# An antibody Fv against bacterial DNA polymerase subunit beta

The target is a bacterial DNA polymerase subunit beta, or possibly one domain of it.

Target sequence: MWKRNGLGEKEMKRQEIIRKILENEKNIRDLGVETLFLFGSAVRGDLLPESDIDILVSFAVPADYRKYINLKFFLEEILDRPVDLVMESALKPRIRKKVESEMIRVA

Starting Fv: VH: EVQLQQSGAELVKPGASVKLSCTASGFDFTKLSMHWVKQRPEKGLEWIGRIAVIVGIIKYDPKFQDKATITADTSSNTAYLQLSSLTSEDTAVYYCAGSKYGQIEYWGQGTTLTVSS VL: DIQMTQSPASLSASVGETVTITCRASGNIKGYLAWYQQKQGKSPQLLVYNANILADGVPSRFSGSGSGTQYSLKINSLQPEDFGSYYCQHYSYRLDTFGGGTKLEIK

Here is the predicted structure of the unmutated complex.
């Protein structure tokens, strides 16, 4: 497929992900975001083609389900990759230490 | 409260092009994704594509990649669907639809396109 | 790209009966599935989103369920106004593909 091969065959580098998020920072803030962090394989540099980009979010006001969904799909639109969006309040204790040790703030 | 108003019916000849429009009101147009959906007589719904208005990113179903062109004009709150090289297979009702970055929530009234020699 | 298989293609039922319509995805759509109702000569309308959440104003006799690749719409105690066509649609990633539809007719 003509369009999918160009992006799907290349690993998205961490710097490209950060650039796309920064270019859209105002739109992301307008969706109610207080902070965004990148974690997982994208931070460690082992992101595989078509793999999820792991993002941790906090909202400025306690988020309803619609805010979460709107942000998830907006991020997928601009990154052209699946996004595993995790709310900070939903981060499970058993993985919290690992996520916090590797995460980087991107908004 | 979002309302989508589509342009009127079109009768066109094979080989021509047509541009259908859909004007949004009742919400900030830039916060919508605008979708186009085809429905041939006695057939189901076919998703053509969408435009995420504020960022200008467009996605098409591969079946329509070479047939359809989706655009939006934020100054007029209007999304457009251009269909090229029309054939009888393009005879259908075309819906515009709107979403807030998830499921489609709002539908226009549909525009009937008839391609006849 | 994910394909949606909707069944049955048509269904005859009497007022008061309970019916179930199904959609199967060719890959995991993670619950990002909506159901639409289209009455003859009218535009489609949203019934259910995210697999199991009723849209505003939709009667409680409608319910959605499912996960992964298998999803259902159930209509309890059919009313005369429920006859028409029903479509599922996934919006899990990149494309927003519809199922083939189910025409629900009065017996």
């Amino acid at each position: 497929m003509w369009k999918r091969n160009g992006l799907g065959e290349k690993e998205m580098k961490r710097q490209e992900i950060i650039r796309k998020i920064l270019e859209n920072e105002k739109n992301i803030r307008d969706l109610g975001v207080e902070t965004l962090f990148l974690f997982g394989s994208a931070v460690r540099g082992d992101l595989l083609p078509e793999s999820d980009i792991d993002i941790l979010v906090s909202f400025a006001v306690p988020a309803d389900y619609r805010k979460y969904i709107n942000l998830k799909f907006f991020l997928e639109e601009i990154l052209d990759r699946p996004v595993d969006l995790v709310m900070e309040s939903a981060l499970k204790p058993r993985i919290r230490k690992k996520v916090e040790s590797e995460m980087i703030r991107v908004a | 409260e979002v309302q989508l108003q589509q342009s009127g019916a079109e009768l066109v000849k094979p080989g021509a092009s047509v541009k259908l429009s859909c004007t949004a009101s009742g919400f900030d147009f830039t916060k919508l994704s605008m979708h186009w959906v085809k429905q041939r007589p006695e057939k189901g719904l076919e998703w053509i594509g969408r435009i995420a208005v504020i960022v200008g990113i467009i996605k098409y179903d591969p079946k329509f990649q070479d047939k359809a062109t989706i655009t939006a004009d934020t100054s007029s709150n209007t999304a457009y669907l251009q269909l090229s090289s029309l054939t009888s297979e393009d005879t259908a009702v075309y819906y515009c639809a709107g979403s807030k970055y998830g499921q489609i929530e709002y539908w226009g009234q549909g525009t009937t396109l008839t391609v006849s020699s | 790209d994910i394909q949606m298989t909707q069944s049955p293609a048509s269904l005859s039922a009497s007022v008061g009966e309970t019916v179930t319509i199904t959609c199967r995805a060719s890959g995991n759509i993670k619950g990002y599935l909506a159901w639409y109702q289209q009455k003859q000569g009218k535009s489609p309308q949203l019934l259910v989103y995210n697999a199991n959440i009723l849209a505003d104003g939709v009667p409680s006799r409608f319910s959605g369920s499912g996960s992964g690749t298998q999803y259902s719409l159930k209509i309890n105690s059919l009313q005369p106004e429920d006859f028409g066509s029903y479509y599922c649609q996934h919006y899990s990633y990149r494309l927003d593909t519809f199922g083939g539809g189910t025409k629900l007719e009065i017996k």

All structures here are computed, and each mutation's effect is deduced from predictions rather than measured. H: and L: mark the heavy and light chains, each numbered sequentially; unprefixed residues are the target's.

The starting Fv sits over a helix that displays Ile69, Phe73 and Phe74. H:Tyr101, H:Val55, L:Tyr32 and L:Tyr91 cover this hydrophobic patch, and L:Tyr93 lies on the loop from Asp80 to Pro82. Around them, salt bridges join H:Arg50 to Glu77, H:Lys59 to Asp80, H:Glu105 to Arg66 and L:Lys30 to Asp52. Each variant is made from, and compared with, the incumbent, the best design so far.

## 1. H:R50Y and L:Y32T

H:Arg50 pairs with Glu77, while L:Tyr32 rests on Ile69, Lys72 and Phe73. Predicted affinity falls steeply, and no reliable pose emerges. Losing either the charge or the aromatic cover could be responsible.

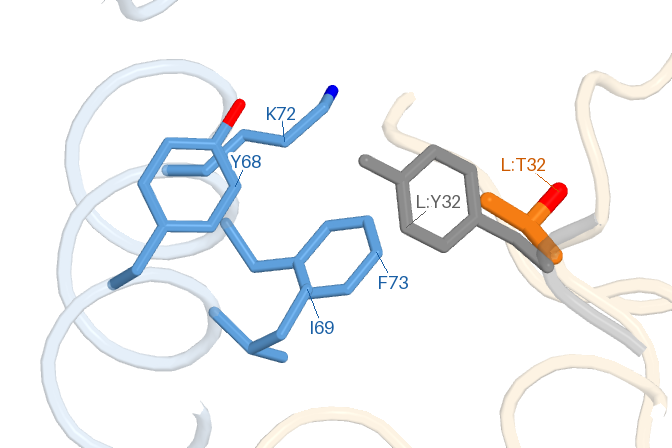
L:Y32T is overlaid on the incumbent's pose near Ile69, Lys72 and Phe73, with the old side chain gray, the new orange and target residues blue. Each close-up shows one of several predicted models, with close polar atoms joined by dashes; the text goes by what most predictions agree on, which may be fewer bonds.

## 2. H:V55W, H:Y101Q and L:Y93K

H:Val55 and H:Tyr101 share Phe74, and the latter also meets Asn70. L:Tyr93 lines the Asp80 loop, hydrogen-bonding to its backbone. Computed binding goes far down, leaving the placement uncertain. Removing two rings while enlarging the valine may disrupt too much packing.

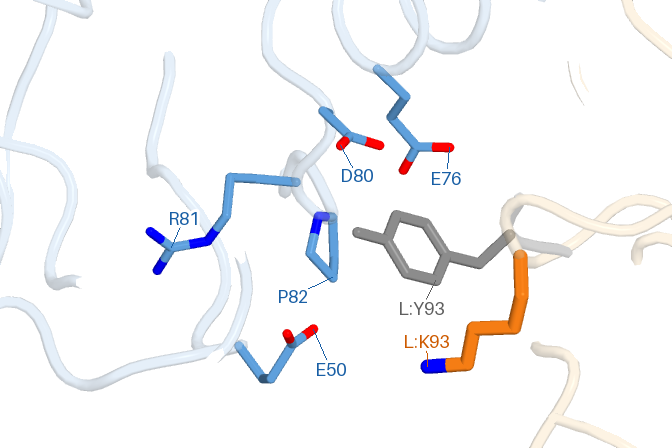
L:Y93K is overlaid on the incumbent's pose beside Asp80, Arg81 and Pro82.

## 3. H:K100H

H:Lys100, in CDR-H3, only grazes Asn70. The modelled interface improves, and this variant becomes the incumbent. Histidine touches Asn70 just as lightly, but neighbouring H:Tyr101 trades Asn70 for Phe73. The benefit may be indirect, through better seating of that tyrosine.

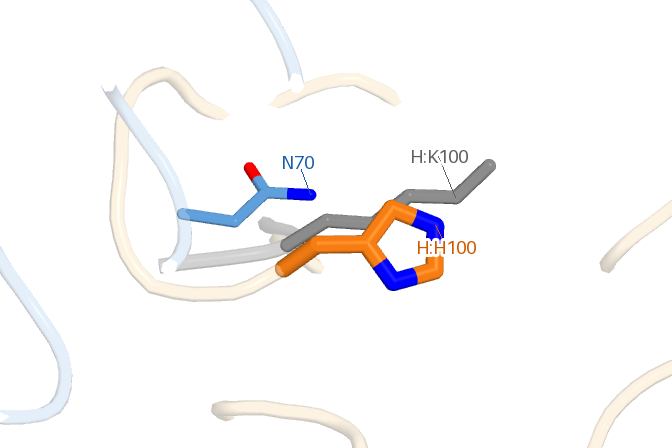
H:K100H is shown with Asn70.

## 4. H:I57H, L:Y49E and L:Y93E

H:Ile57 leans on Glu77, framework residue L:Tyr49 on Ile69, and L:Tyr93 on the Asp80 loop. This variant is less likely to bind, by the model. H:His57 hydrogen-bonds to the Glu77 backbone and L:Glu49 pairs with Arg66, but L:Glu93 finds no lasting partner, while H:Ile54 leaves Asn27 and H:Val55 leaves Phe74. The new polar bonds apparently cannot repay the lost packing.

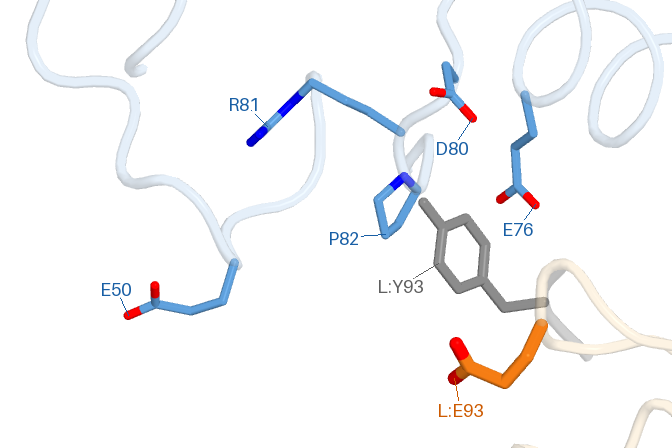
L:Y93E is shown with Glu50, Glu76, Asp80, Arg81 and Pro82.

## 5. H:R50K and L:S92R

H:Arg50 bridges to Glu77, and L:Ser92 brushes Phe73 and Glu76. Predicted affinity falls sharply, without a dependable pose. Lysine keeps the charge but may lack arginine's reach and geometry; alternatively, the much larger residue at L:92 may not fit.

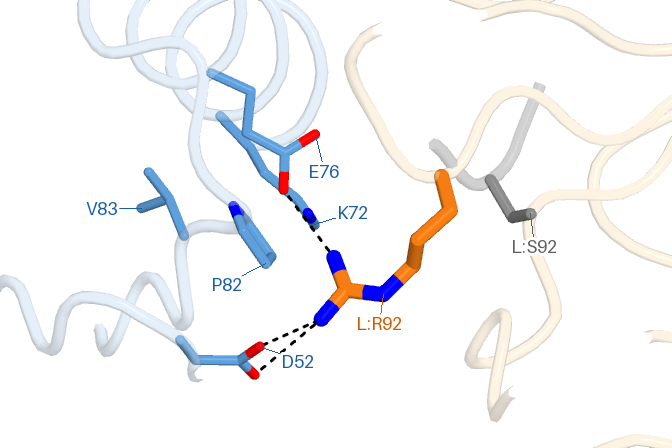
L:S92R is shown with Asp52, Lys72, Glu76 and Pro82.

## 6. H:A52G and H:Q103P

H:Ala52 sits against Glu77, and H:Gln103 skims Arg66 and Ile69. Computed binding goes up, so both mutations join the incumbent.

Glycine loses the Glu77 contact, and proline only grazes Ile69. Elsewhere, H:Val55 reaches Ile78, H:Tyr101 reaches Glu77 and L:Asn50 hydrogen-bonds to Tyr65, while H:Ile54 loosens from Asn27 and L:Tyr93 gives up its backbone bond. Proline may stiffen CDR-H3 usefully, though its share cannot be separated from glycine's.

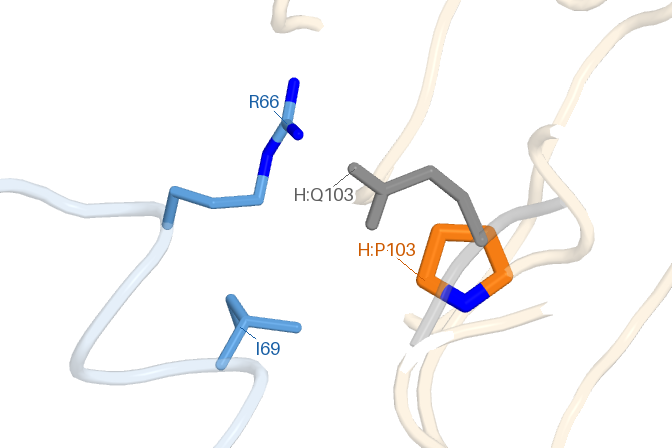
H:Q103P is shown with Arg66 and Ile69.

## 7. H:H100N

H:His100 makes only glancing contact with Asn70. The modelled interface deteriorates. Asparagine makes the same light contact, so the contacts offer no explanation. Histidine's ring may support the loop better than either lysine or asparagine.

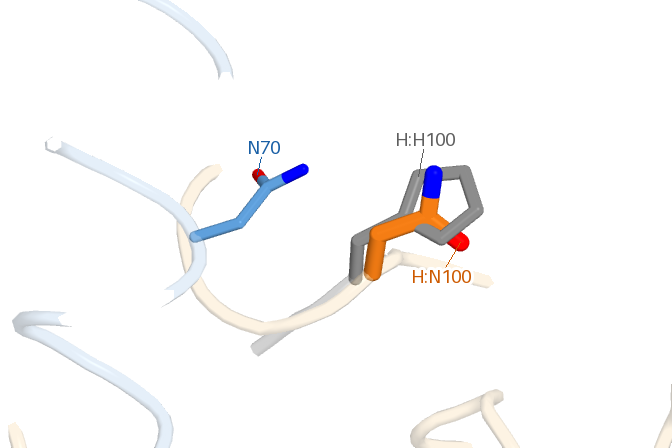
H:H100N is shown with Asn70.

## 8. H:G102W and L:Y93I

H:Gly102 lies just within reach of Ile69 and Phe73. L:Tyr93 now hydrogen-bonds to Glu50 and covers Glu76 and the Asp80 loop. The variant is far less likely to bind, by the model, and its position is unresolved. Tryptophan may crowd the helix, and isoleucine offers neither tyrosine's flat face nor its hydroxyl.

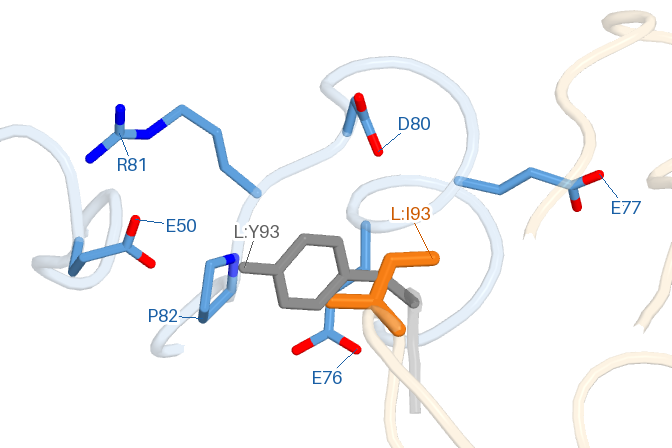
L:Y93I is shown with Glu50, Glu76, Asp80 and Pro82.

## 9. H:V53I and H:I54A

H:Val53 has no persistent contact, and H:Ile54 barely reaches Asn27. Predicted affinity is essentially unchanged, and the incumbent stays. H:Ile53 remains free of the target and H:Ala54 still skims Asn27, suggesting a tolerant edge of the interface.

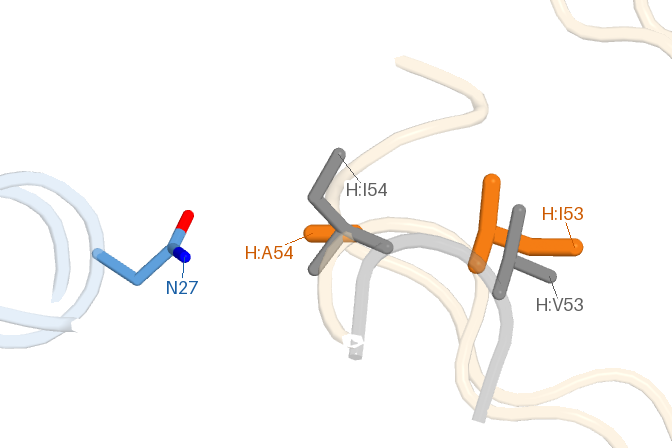
H:I54A and H:V53I are shown with Asn27.

## 10. H:P103Y

H:Pro103 lightly touches Ile69. Computed binding goes down drastically, with no trustworthy pose. Since both glutamine and proline are accommodated here, the likely trouble is fitting a bulky aromatic ring beside the helix.

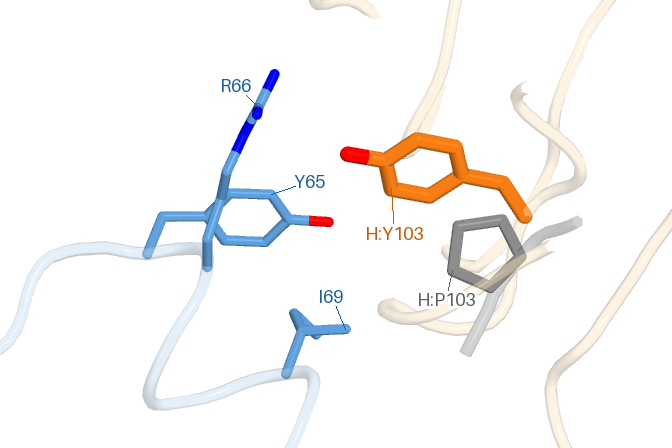
H:P103Y is shown with Tyr65, Arg66 and Ile69.

## 11. H:S33T, H:G52A and H:V53I

None of the three original residues holds a steady contact. Predicted affinity falls. H:Ala52 regains Glu77 and L:Asn50 meets Ile69, but H:Val55 leaves Ile78 and H:Tyr101 leaves Glu77. H:Thr33 and H:Ile53 stay clear of the target. Together, the added carbons may nudge the loops out of position.

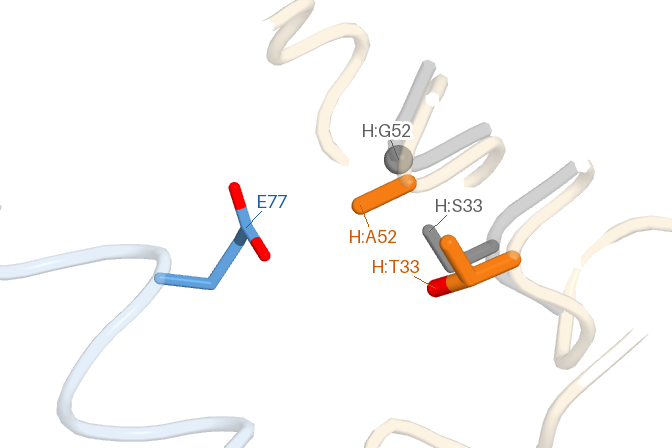
H:G52A and H:S33T are shown with Glu77.

## 12. H:K31H, H:Y101V and L:Y93F

H:Lys31 pairs with Asp30, H:Tyr101 spans Phe73, Phe74 and Glu77, and L:Tyr93 bonds to Glu50 from the Asp80 loop. The modelled interface deteriorates severely and cannot be placed with confidence. A full positive charge, a ring and a hydrogen-bonding hydroxyl disappear together, and any could matter.

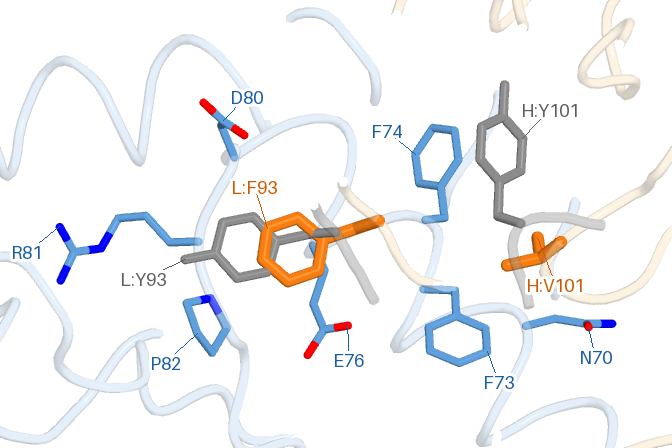
L:Y93F and H:Y101V are shown with Phe73, Phe74, Asp80 and Pro82.

## 13. H:V55T, H:G102K and L:Y32N

H:Val55 contacts Phe74 and Ile78, H:Gly102 skims Ile69 and Phe73, and L:Tyr32 covers Lys72 and Phe73. Computed binding goes down.

H:Thr55 hydrogen-bonds to Glu77 and H:Lys102 lies along Phe73, which L:Asn32 scarcely reaches. H:Tyr101 shifts from Glu77 toward Leu31 and Asn70, and H:Ile54 returns to Asn27. Packing is lost between H:Lys31 and Asp30 and between L:Ile53 and Tyr65. Polar side chains seem to make a poorer cover for this hydrophobic patch.

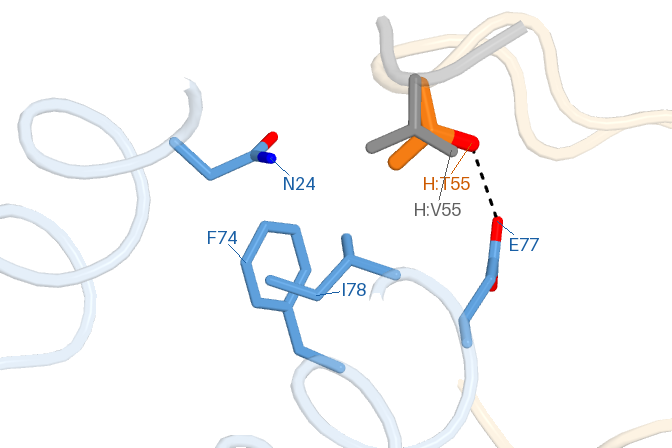
H:V55T is shown with Phe74, Glu77 and Ile78.

## 14. H:Y101N and L:Y32W

Both tyrosines touch Phe73; H:Tyr101 also meets Phe74 and Glu77, and L:Tyr32 meets Lys72. Predicted affinity falls a long way, and no convincing pose remains. Asparagine probably leaves the phenylalanines poorly covered, although tryptophan's bulk could contribute.

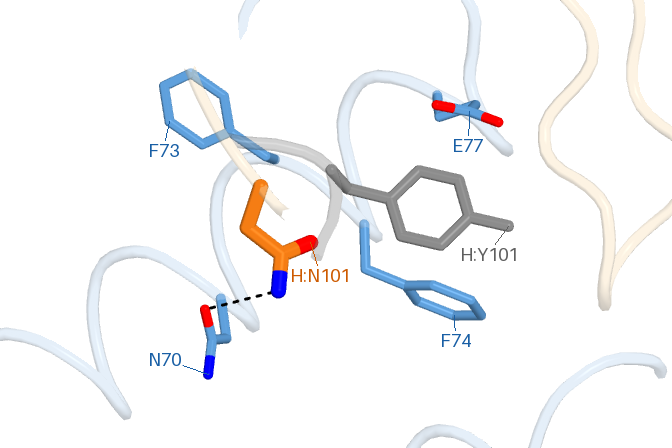
H:Y101N is shown with Phe73, Phe74 and Glu77.

## 15. H:Y101M and H:G102R

H:Tyr101 lies across both phenylalanines, with H:Gly102 close to Ile69 and Phe73. By the model, the variant is much less likely to bind, and its orientation is unclear. Flexible methionine may be a poor substitute for a flat ring, or arginine may crowd the site.

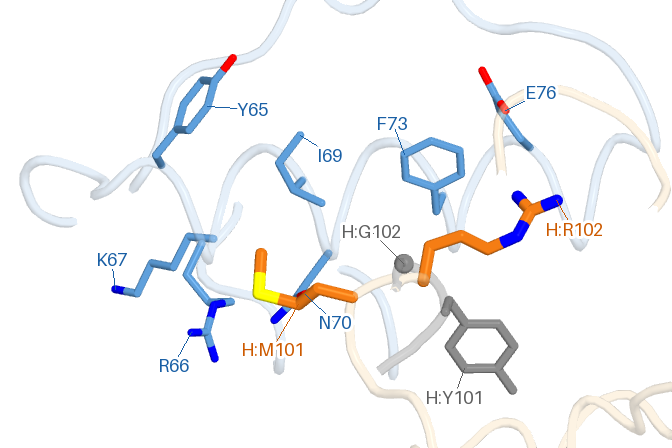
H:Y101M and H:G102R are overlaid on the incumbent's pose near Ile69, Asn70 and Phe73.

## 16. H:G52A, H:G56D and L:L95R

None of the three starting residues keeps a steady hold on the target. Predicted affinity rises, and all three mutations are carried forward.

Only H:Ala52 makes direct contact, with Glu77. H:Ile54 settles on Asn27, H:Ile57 reaches Ile78 and H:Lys59 adds a salt bridge to Glu77, which H:Tyr101 releases. The new charged residues may adjust the loops or complement nearby charges. Alanine also appears in variant 11, where predicted affinity falls, so it cannot simply take the credit.

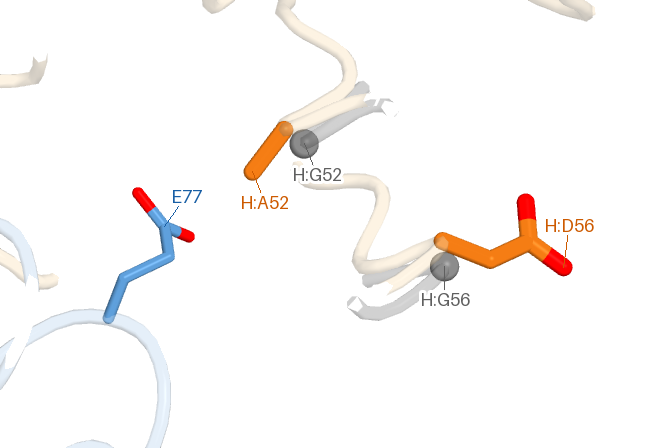
H:G52A and H:G56D are shown with Glu77.

## 17. H:Y101S

H:Tyr101 rests on Phe73 and Phe74. Computed binding goes down steeply, and the pose becomes unreliable. Serine retains a hydroxyl but lacks the ring, so this single mutation points to aromatic packing as the tyrosine's main contribution.

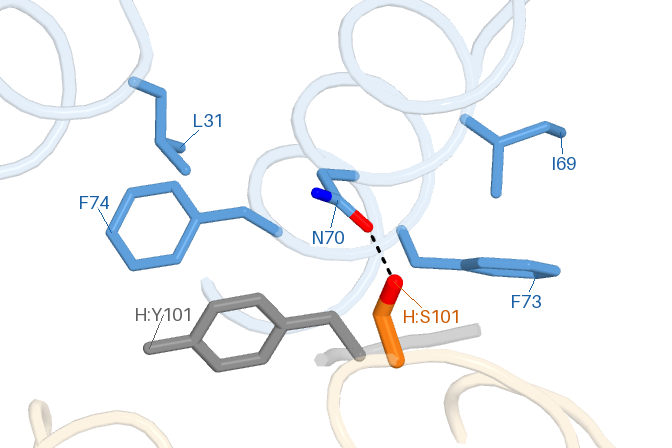
H:Y101S is shown with Asn70, Phe73 and Phe74.

## 18. H:V55Q and H:Y101M

H:Val55 contacts Phe74, and H:Tyr101 contacts both phenylalanines. The modelled interface deteriorates greatly, with no well-defined pose. Methionine again accompanies a large loss, suggesting that hydrophobicity alone is insufficient, though polar glutamine beside Phe74 may share the blame.

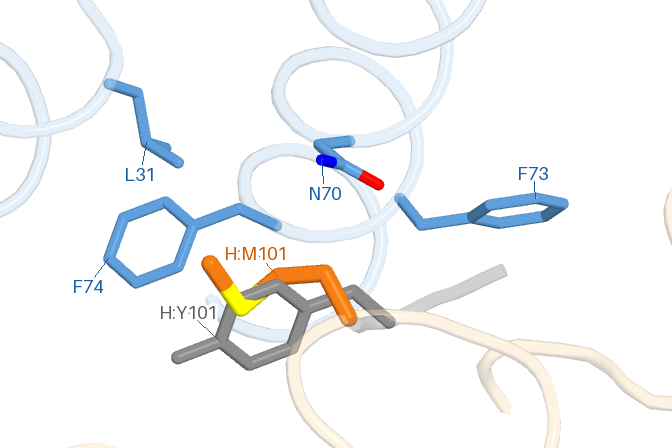
H:Y101M is shown with Leu31, Phe73 and Phe74.

## What this target wants from a binder

The best design is variant 16, with a confidently modelled interface and predicted affinity far above the start's. It carries H:G56D, H:K100H, H:Q103P and L:L95R, with H:52 back at alanine.

Final Fv: VH: EVQLQQSGAELVKPGASVKLSCTASGFDFTKLSMHWVKQRPEKGLEWIGRIAVIVDIIKYDPKFQDKATITADTSSNTAYLQLSSLTSEDTAVYYCAGSHYGPIEYWGQGTTLTVSS VL: DIQMTQSPASLSASVGETVTITCRASGNIKGYLAWYQQKQGKSPQLLVYNANILADGVPSRFSGSGSGTQYSLKINSLQPEDFGSYYCQHYSYRRDTFGGGTKLEIK

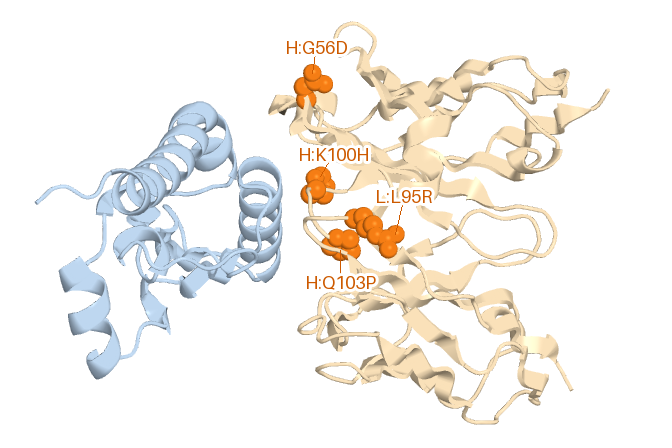
The whole final complex is shown with the target pale blue, the binder pale orange and side chains that differ from the start as orange spheres.

The predictions favor an aromatic cover for Phe73 and Phe74. The clearest case is H:Tyr101, supported by L:Tyr32, L:Tyr91 and a compact hydrophobic residue at H:55. They also favor tyrosine at L:93, lying on the Asp80 loop and bonding to Glu50. The evidence for L:32, H:55 and L:93 comes only from combined mutations, and L:91 is untested.

Around this core, the preferred design complements the target's charges. H:Arg50 and H:Lys59 meet Glu77, H:Lys59 also meets Asp80, H:Lys31 meets Asp30, L:Lys30 meets Asp52, L:Arg94 meets Glu50, and H:Glu105 meets Arg66. Of these, only H:Arg50 and H:Lys31 are varied, never alone.

In CDR-H3, the predictions favor histidine at H:100, glycine at H:102 and proline at H:103. They discourage bulk at the latter two positions and the exchange of hydrophobic packing for polar bonds. The computed gains come from positions that touch the target lightly or not at all, with the aromatic core left intact.